# Reading a binder interface around an exposed tryptophan

The feature that stands out at this site is a tryptophan on the target's surface: a broad, flat, mostly nonpolar side chain that a binder can cover. The target is a putative restriction endonuclease domain-containing protein from Burkholderiaceae, and the binder is a 91-residue minibinder. Structures and outcomes alike were computed, not measured: every binding effect below comes from how a structure prediction model scored the interface. Whether any of these designs really binds is unknown.

Target sequence: MNKQCLQQDSLLAIWRTLAVRRDLADAAFELSPAGDVLVQDEDPWHQIFKTDVFCQLATQLGPRVALRLPVVTRSFGVRVPDVVWMPDEKWPDDDAEQGTNPLAFAPDLCVEVLFGNAVCAASLDSRTHAYLCSGAEEVIVVGTDGTVEFRGREGVRRRSVFNVTLDLDTCLPPYRRAGTVPAAAAKR

Starting binder sequence: SKYGKRFFERAERYFEVFYDLAEKKVKENGDKKKEKKLEKIRDEYEEIRDEFEEVEEDDDDDDDDDDEEDEMLKLALKLYQVVGMLHFLAR

Predicted starting complex, target first:
């Protein structure tokens, strides 16, 4: 029997019940299209890299850049892009209450940082397609090797339509690219 | 040692930028709750910085570089989290 995809209102209702649970206050979670709760352990390196990307974008695009802003996608459940930006007029009127209500649309710019985030890497194409189909103009993908890819609805772009750049050379450890060197193998 | 310190120093530069923005915004609005949060965030940064300086002073130990790198990375992560909270006040 095939799992049924839930309507956006049903996914939103499930999300709201989870968002108030104290035992999930520090958890990273998403919802599948069927409403299954997907809890993730977040790698400390992923937390550092996405926050550094957030800082870079905030200095280039202004203060309307955010972490942890959930999006009810049309096709892929409720997903939480690592970093988002959208024009000021799209933000909720009450800043004090944002963050507990997922958006019913994807922000204009969404960013996914793959280093230390194997779950996102495994579903990357579905996630980026879902953001673009839900309203995003561009999805930036920061690869495990430090590459920066700009995805639009038309395909991959050579540069950002928002004219942003990311400086990743100083952020990524060279010996940890693609997870190719286990610590146990790096002996004398 | 190398990456933990580099990320900590990057986070410090972002803290300075976002602290200035948050301070200006909070003073413009006169929001006493946010003023108190800003003061707590500054205090938290100073504690993190003091702890980082203690780890730096111990960085001269020849045989424990991996442990000190882990400590520096943990402190860098704490500071990035503080920067994220500070951005919320700057909105």
């Amino acid at each position: 029997m095939n799992k049924q995809c839930l309507q956006q209102d049903s996914l939103l209702a499930i999300w709201r019940t989870l968002a108030v649970r104290r035992d999930l206050a520090d958890a990273a979670f998403e919802l599948s299209p069927a409403g299954d709760v997907l809890v993730q352990d977040e790698d400390p390196w992923h937390q550092i890299f996405k926050t550094d990307v957030f800082c870079q974008l905030a200095t280039q695009l202004g203060p309307r850049v955010a972490l942890r802003l959930p999006v009810v996608t049309r096709s892929f459940g409720v997903r939480v892009p690592d970093v988002v930006w959208m024009p000021d007029e799209k933000w909720p009127d009450d800043d004090a209450e944002q963050g507990t209500n997922p958006l019913a649309f994807a922000p204009d710019l969404c960013v996914e940082v793959l280093f230390g985030n194997a779950v996102c890497a495994a579903s990357l194409d579905s996630r980026t397609h879902a953001y673009l189909c839900s309203g995003a103009e561009e999805v930036i993908v920061v690869g495990t090797d430090g590459t920066v890819e700009f995805r639009g609805r038309e395909g991959v772009r050579r540069r950002s339509v928002f004219n942003v750049t990311l400086d990743l050379d100083t952020c990524l450890p060279p010996y940890r690219r693609a997870g190719t060197v286990p610590a146990a193998a790096a002996k004398r | 040692s190398k990456y933990g310190k580099r990320f900590f120093e990057r986070a410090e530069r972002y803290f300075e930028v976002f602290y200035d923005l948050a301070e200006k915004k909070v003073k413009e609005n006169g929001d006493k709750k946010k003023e108190k949060k800003l003061e707590k965030i500054r205090d938290e940064y100073e504690e993190i910085r003091d702890e980082f300086e203690e780890v730096e002073e111990d960085d001269d130990d020849d045989d424990d570089d991996d442990d000190e790198e882990d400590e520096m990375l943990k402190l860098a992560l704490k500071l990035y989290q503080v920067v994220g909270m500070l951005h919320f006040l700057a909105r």

The tryptophan is the target's Trp45. Nearby are Ile48 and Phe49, the acidic Asp52, and a loop running from Asp167 to Pro173. The binder's helices 1 and 3 faced this surface. In the starting model, binder Phe7 and Leu73 covered Trp45, while binder Arg10 and Tyr80 both reached Asp52. Each mutant below is compared with the running best at that point.

## 1. p.Arg10Lys/Tyr80His

This double mutant, with one mutation in helix 1 and one in helix 3, was less likely to bind, by the model, and the running best stayed as it was. Arg10 had formed a salt bridge with the target's Asp52 and an H-bond to Thr170. Lys10 kept the salt bridge but bonded to the backbone of Asp167 instead. Tyr80 had touched Ile48, Thr51 and Asp52, with an H-bond to Asp52; His80 kept only Thr51. The smaller ring's lost contacts may explain the drop, but the pair was not separated.

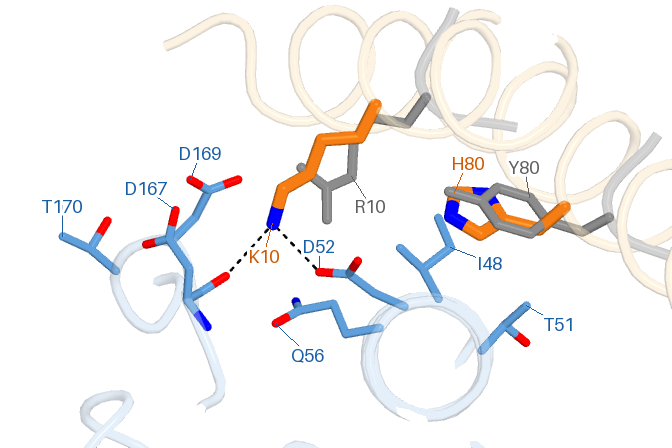
Close-up of p.Arg10Lys/Tyr80His, old side chains gray, new ones orange, and target residues blue, including Asp52, Thr51 and Asp167. Each close-up shows one of several predicted models, with close polar atoms joined by dashes; only those that persist from model to model count as bonds in the text.

## 2. p.Asp43Lys/Glu71Lys

With these two acidic residues turned into lysines, in helices 2 and 3, predicted affinity was essentially unchanged, and the mutations were not carried forward. Neither position had a steady contact with the target before or after. Reversing charge that far from the interface probably gave the model little to respond to.

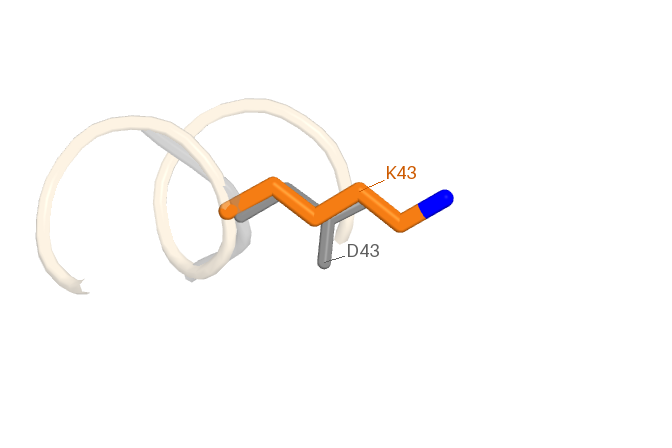
Close-up of p.Asp43Lys, with no target residue near enough to be drawn.

## 3. p.Arg6Ser/Arg10Tyr

Both mutations sat in helix 1, and together they were predicted to weaken binding greatly; the running best was kept. Arg6 had an H-bond to the backbone of the target's Thr170, and Arg10 had its salt bridge with Asp52. The model found no placement of this mutant that it trusted, so there are no new contacts to read. Losing two positive charges beside an acidic patch is a plausible cause, though the pair doesn't show which loss mattered.

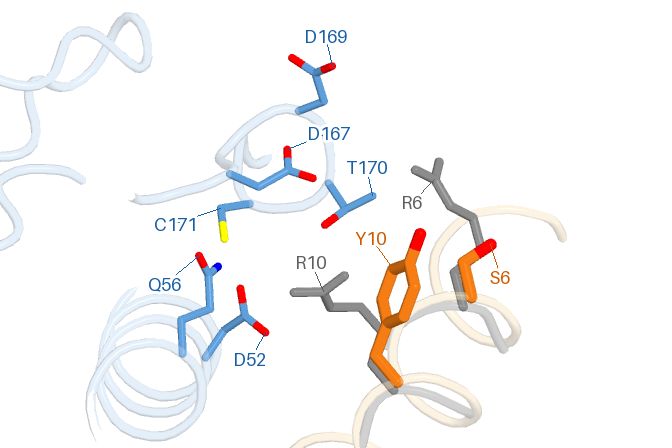
Close-up of p.Arg10Tyr and p.Arg6Ser, with target residues including Asp52, Asp169 and Thr170.

## 4. p.Tyr14Trp/Asp70Met

This mutant, changed in helices 1 and 3, was superior by the score and became the running best. Tyr14 had touched only the target's Cys55. Trp14 touched Cys55, Gln56 and Thr59 and gained an H-bond to Asp52. Residue 70 met nothing on the target in either form. The larger aromatic side chain is the likelier source of the gain, but Met70 came with it and can't be ruled out.

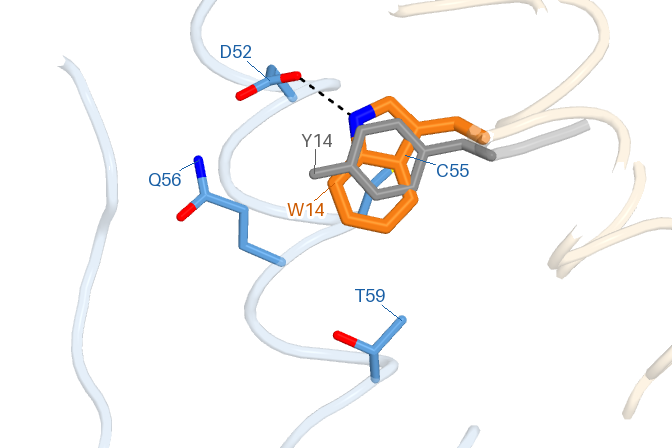
Close-up of p.Tyr14Trp, with target residues Asp52, Cys55, Gln56 and Thr59.

## 5. p.Leu77Arg/Tyr80Val

For this helix 3 pair, predicted affinity was far lower, and the running best stood. Leu77 had covered the target's Gln47 and Ile48; Arg77 held on to Gln47, with an added H-bond, but left Ile48. Val80 kept Thr51 and lost both Ile48 and the H-bond to Asp52. Valine has no polar group to replace the tyrosine's hydroxyl, which may be part of the cost.

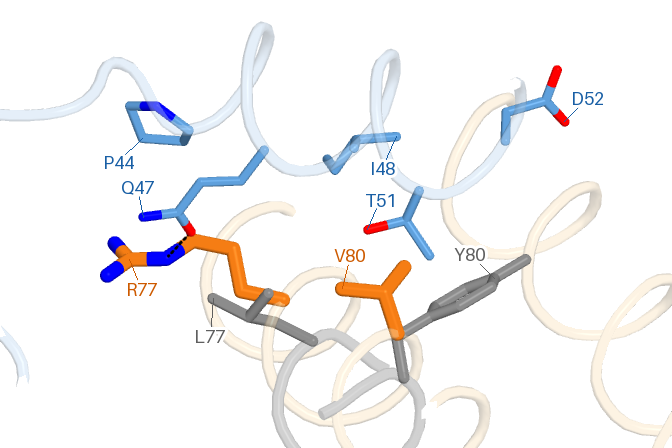
Close-up of p.Leu77Arg/Tyr80Val, with target residues including Gln47, Ile48 and Asp52.

## 6. p.Val17Asn/Val83Asp

Two valines, one in helix 1 and one in helix 3, became polar or charged, and the result was inferior by the score. It was not carried forward. Val17 had only grazed the target's Thr59, and Asn17 lost even that. Residue 83 stayed at the edge of Cys55 in both forms, while binder His87 gained a contact with Ala58. These small shifts don't really explain the result.

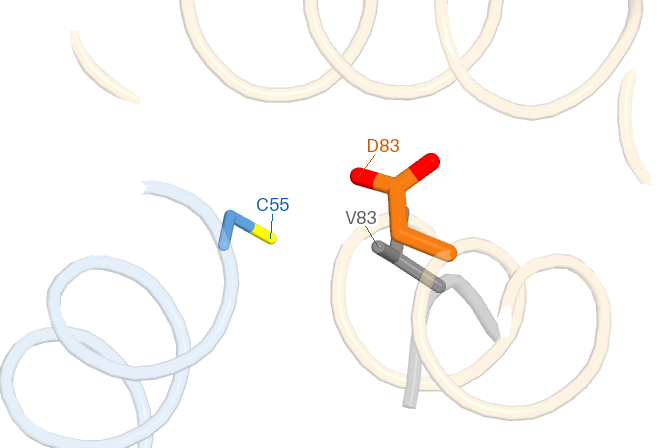
Close-up of p.Val83Asp beside the target's Cys55.

## 7. p.Tyr3Val/Trp14Met/Arg91His

This triple mutant, with two mutations in helix 1 and one in the C-terminal loop, was much less likely to bind, by the model, and was dropped. Val3 still touched the target's Trp45 but lost Leu172. Met14 kept Cys55 and Gln56 but lost Thr59 and the H-bond to Asp52. Arg91 had sat near the like-charged Arg64, and His91 only skimmed Pro63 and Arg64. Replacing two aromatic side chains with aliphatic ones probably hurt, in shares that can't be divided.

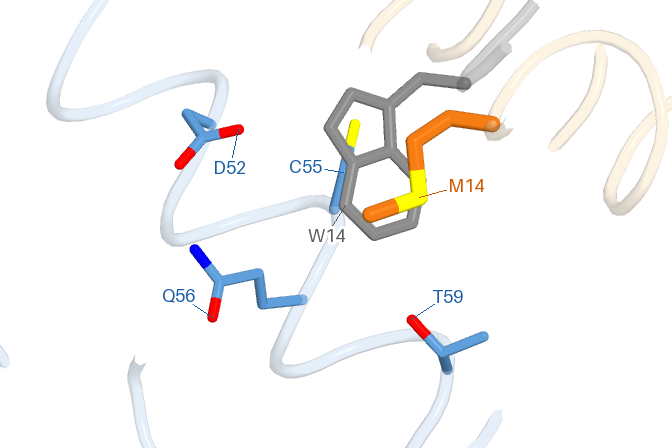
Close-up of p.Trp14Met, with target residues Asp52, Cys55, Gln56 and Thr59.

## 8. p.Phe7Tyr/Leu73Ile

These mutations in helices 1 and 3, both beside the target's Trp45, were predicted to strengthen binding, and the pair became the running best. Tyr7 kept Trp45, Ile48 and Phe49 but no longer touched Cys171. Ile73 stayed on Trp45, as Leu73 had. The contacts don't account for the gain, and neither mutation can be credited alone.

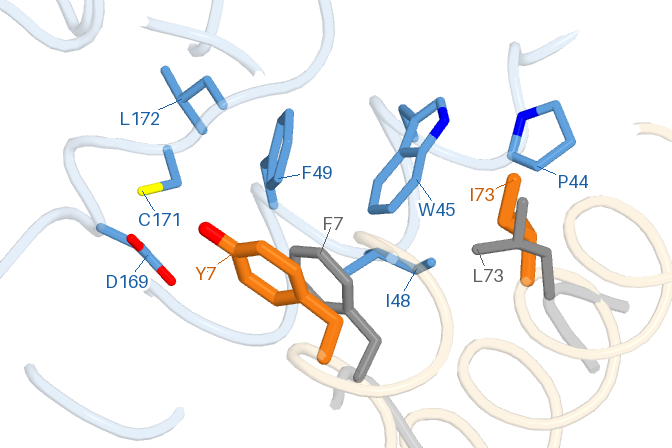
Close-up of p.Phe7Tyr/Leu73Ile, with target residues including Trp45, Ile48 and Phe49.

## 9. p.Ser1Ile/Leu77Asn/His87Arg

This triple mutant scored about level with the running best, which was retained. Residue 1 had no steady contact in either form. Asn77 touched the same target residues as Leu77: Pro44, Gln47 and Ile48. His87 had rested on Phe54 and Pro63, with H-bonds to the backbone of Pro63 and Val65. Arg87 gave those bonds up for a salt bridge with Glu97 and a contact with Leu67. Gains and losses may have offset each other.

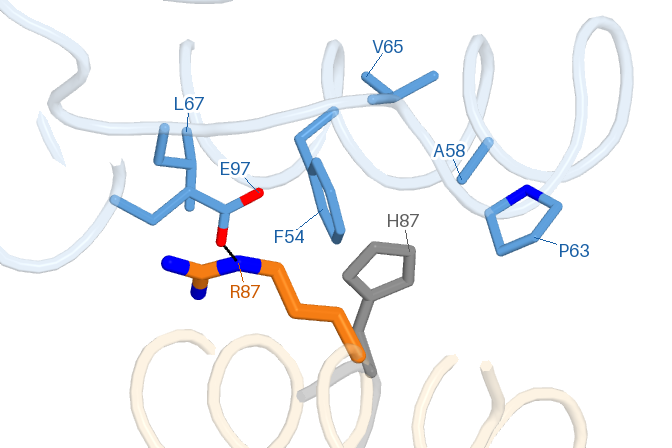
Close-up of p.His87Arg, with target residues including Phe54, Pro63 and Glu97.

## 10. p.Arg6Gly/Gln81Asp

With one mutation in helix 1 and one in helix 3, this mutant showed no clear change in predicted affinity and was not carried forward. Arg6 had by now formed a salt bridge with the target's Asp169, which Gly6 could not make. Gln81 had only brushed Gln47, and Asp81 met nothing steadily. The lost salt bridge was evidently not decisive in the model.

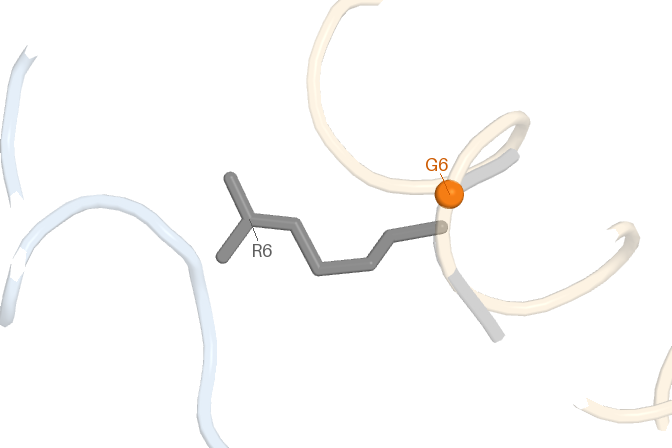
Close-up of p.Arg6Gly, the old binder laid onto the new pose, with no target residue near enough to be drawn.

## 11. p.Asp66Glu/Gly84Pro/His87Asn

All three mutations were in helix 3, and the mutant was more likely to bind, by the model; it became the running best. Residue 66 stayed clear of the target. Gly84 had made no steady contact, whereas Pro84 touched Thr51, Phe54 and Leu67. Asn87 kept Phe54, Pro63 and the H-bond to the Pro63 backbone, losing only the one to Val65. Elsewhere, binder Tyr3 gained an H-bond to the backbone of Leu172. Proline's added nonpolar surface may have helped, but the three were never separated.

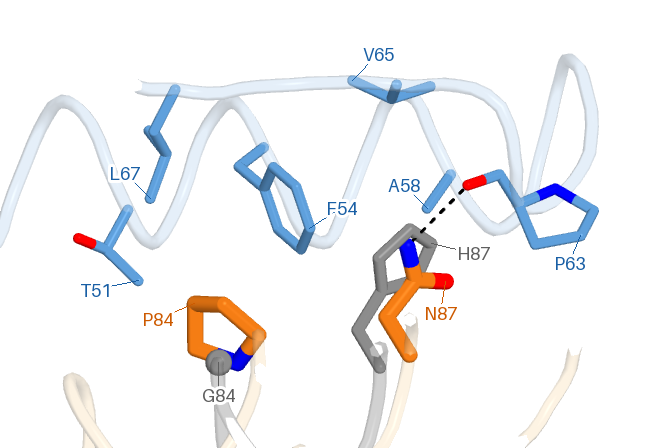
Close-up of p.His87Asn and p.Gly84Pro, with target residues including Thr51, Phe54 and Pro63.

## 12. p.Tyr3Met/Arg10Lys/Trp14Val

These three helix 1 mutations together were greatly inferior by the score, so the running best held. Tyr3 had covered the target's Trp45, Cys171, Leu172 and Pro173; Met3 just skimmed Trp45 and Pro174. Lys10 kept the salt bridge with Asp52 but lost the H-bond to the Asp167 backbone. Val14 kept only Cys55. The shrinking of two aromatic contacts is a likely contributor.

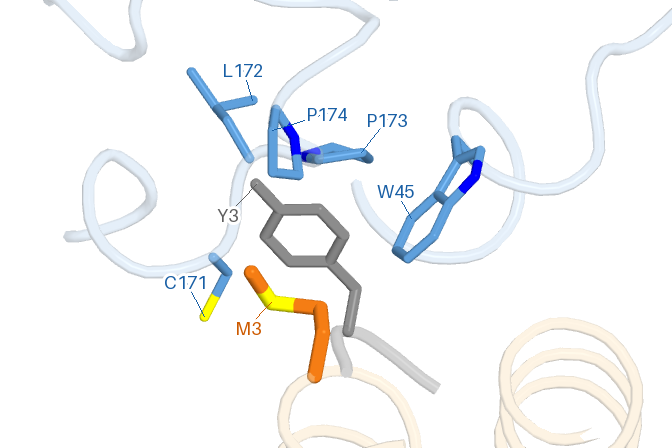
Close-up of p.Tyr3Met, with target residues including Trp45, Leu172 and Pro173.

## 13. p.Tyr3Met/Ile73Trp/Asn87Trp

This mutant, changed once in helix 1 and twice in helix 3, was predicted to weaken binding, and it was set aside. Met3 kept only the target's Cys171. Trp73 added Ile48 and Phe49 to Trp45, and Trp87 added Ala58 and Gly62 but lost its H-bond to the Pro63 backbone. Meanwhile binder Tyr7 came off Trp45. The bulky newcomers may have displaced neighbors that already fitted.

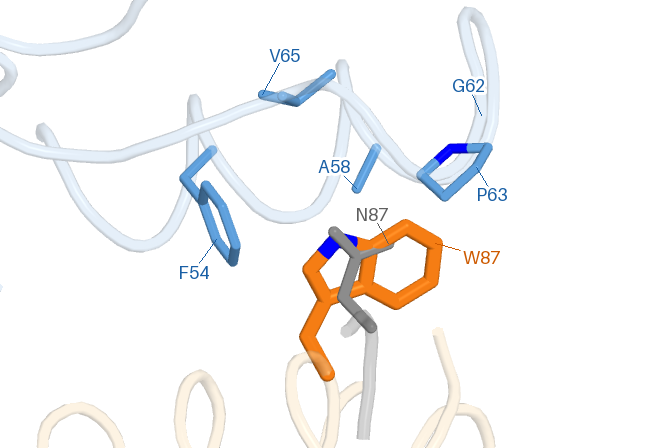
Close-up of p.Asn87Trp, with target residues including Phe54, Ala58 and Pro63.

## 14. p.Tyr7Phe/Trp14Arg/Tyr80Asn

Predicted affinity was much lower for this triple mutant, with two mutations in helix 1 and one in helix 3, and nothing was carried forward. Phe7 kept the target's Trp45 but lost Ile48, Phe49 and the H-bond to the Asp169 backbone. Arg14 formed a salt bridge with Asp52 but lost Gln56. Asn80 kept only Thr51. One new salt bridge apparently did not make up for so much lost aromatic and polar contact.

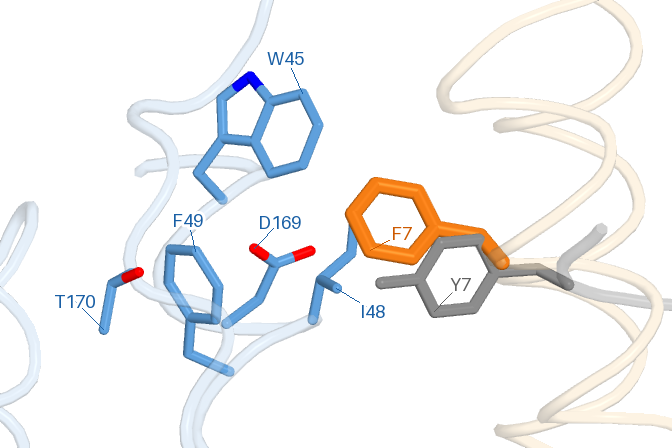
Close-up of p.Tyr7Phe, with target residues including Trp45, Phe49 and Asp169.

## 15. p.Arg6Tyr/Phe88Leu

Changed in helices 1 and 3, this mutant was neither clearly better nor clearly worse by the score, and the running best stayed. Arg6 had rested on the target's Cys171, while Tyr6 only grazed Asp169. Phe88 had skimmed Glu97, and Leu88 met nothing steadily. Both positions contributed little contact to begin with, which fits the flat result.

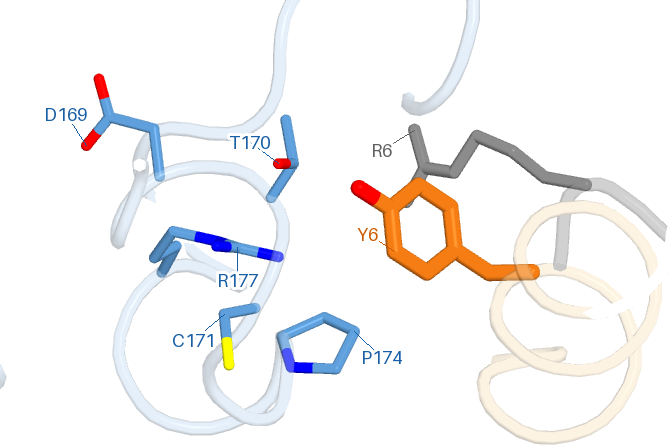
Close-up of p.Arg6Tyr, with target residues including Asp169, Thr170 and Cys171.

## The overall best

The overall best was the mutant from trial 11, which carries the mutations kept in trials 4, 8 and 11. It was far more likely to bind than the starting design, by the model.

Final binder sequence: SKYGKRYFERAERWFEVFYDLAEKKVKENGDKKKEKKLEKIRDEYEEIRDEFEEVEEDDDDDDDDEDEEMEMIKLALKLYQVVPMLNFLAR

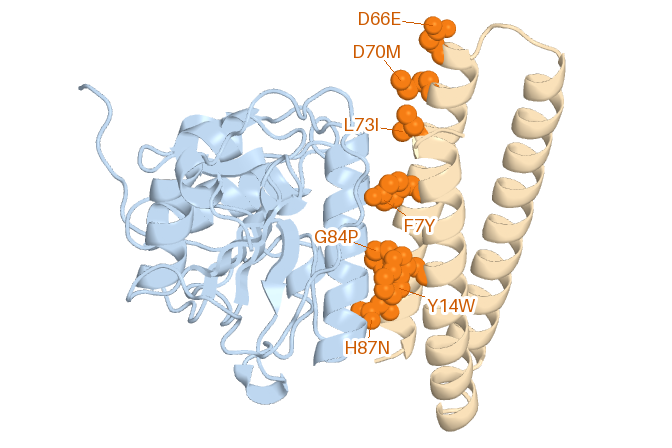
The whole final complex, target pale blue and binder pale orange, with side chains that differ from the start as orange spheres.

## What this target wants from a binder

The predictions favor aromatic side chains along helix 1. Tyr3 covers Trp45 and the loop at Leu172, and every mutant that replaced it lost. Trp14 was in a winning pair, while Met, Val and Arg there all came in mutants that fared far worse. Tyr7 is favored over Phe, with less certainty, since both comparisons included other mutations.

Asp52 wants a positive charge and polar partners. Arg10 is the safest choice: Lys kept the salt bridge yet appeared only in losing mutants. Tyr80 adds an H-bond to Asp52, and His, Val and Asn all lost it, again always in company.

On helix 3, a modest nonpolar residue at 73 suits Trp45, and Pro84 with Asn87 suits the surface around Phe54 and Pro63. Position 77 tolerated Asn, but Arg there came in a mutant that did much worse. Position 6 looks permissive, since Gly and Tyr both left the score about level.

What to avoid, on this evidence, is trimming the aromatic residues, giving up the polar contacts with Asp52, or assuming that a bulkier side chain or a new salt bridge will repay what it displaces. Most mutations came in groups, so testing them singly would be the natural next step.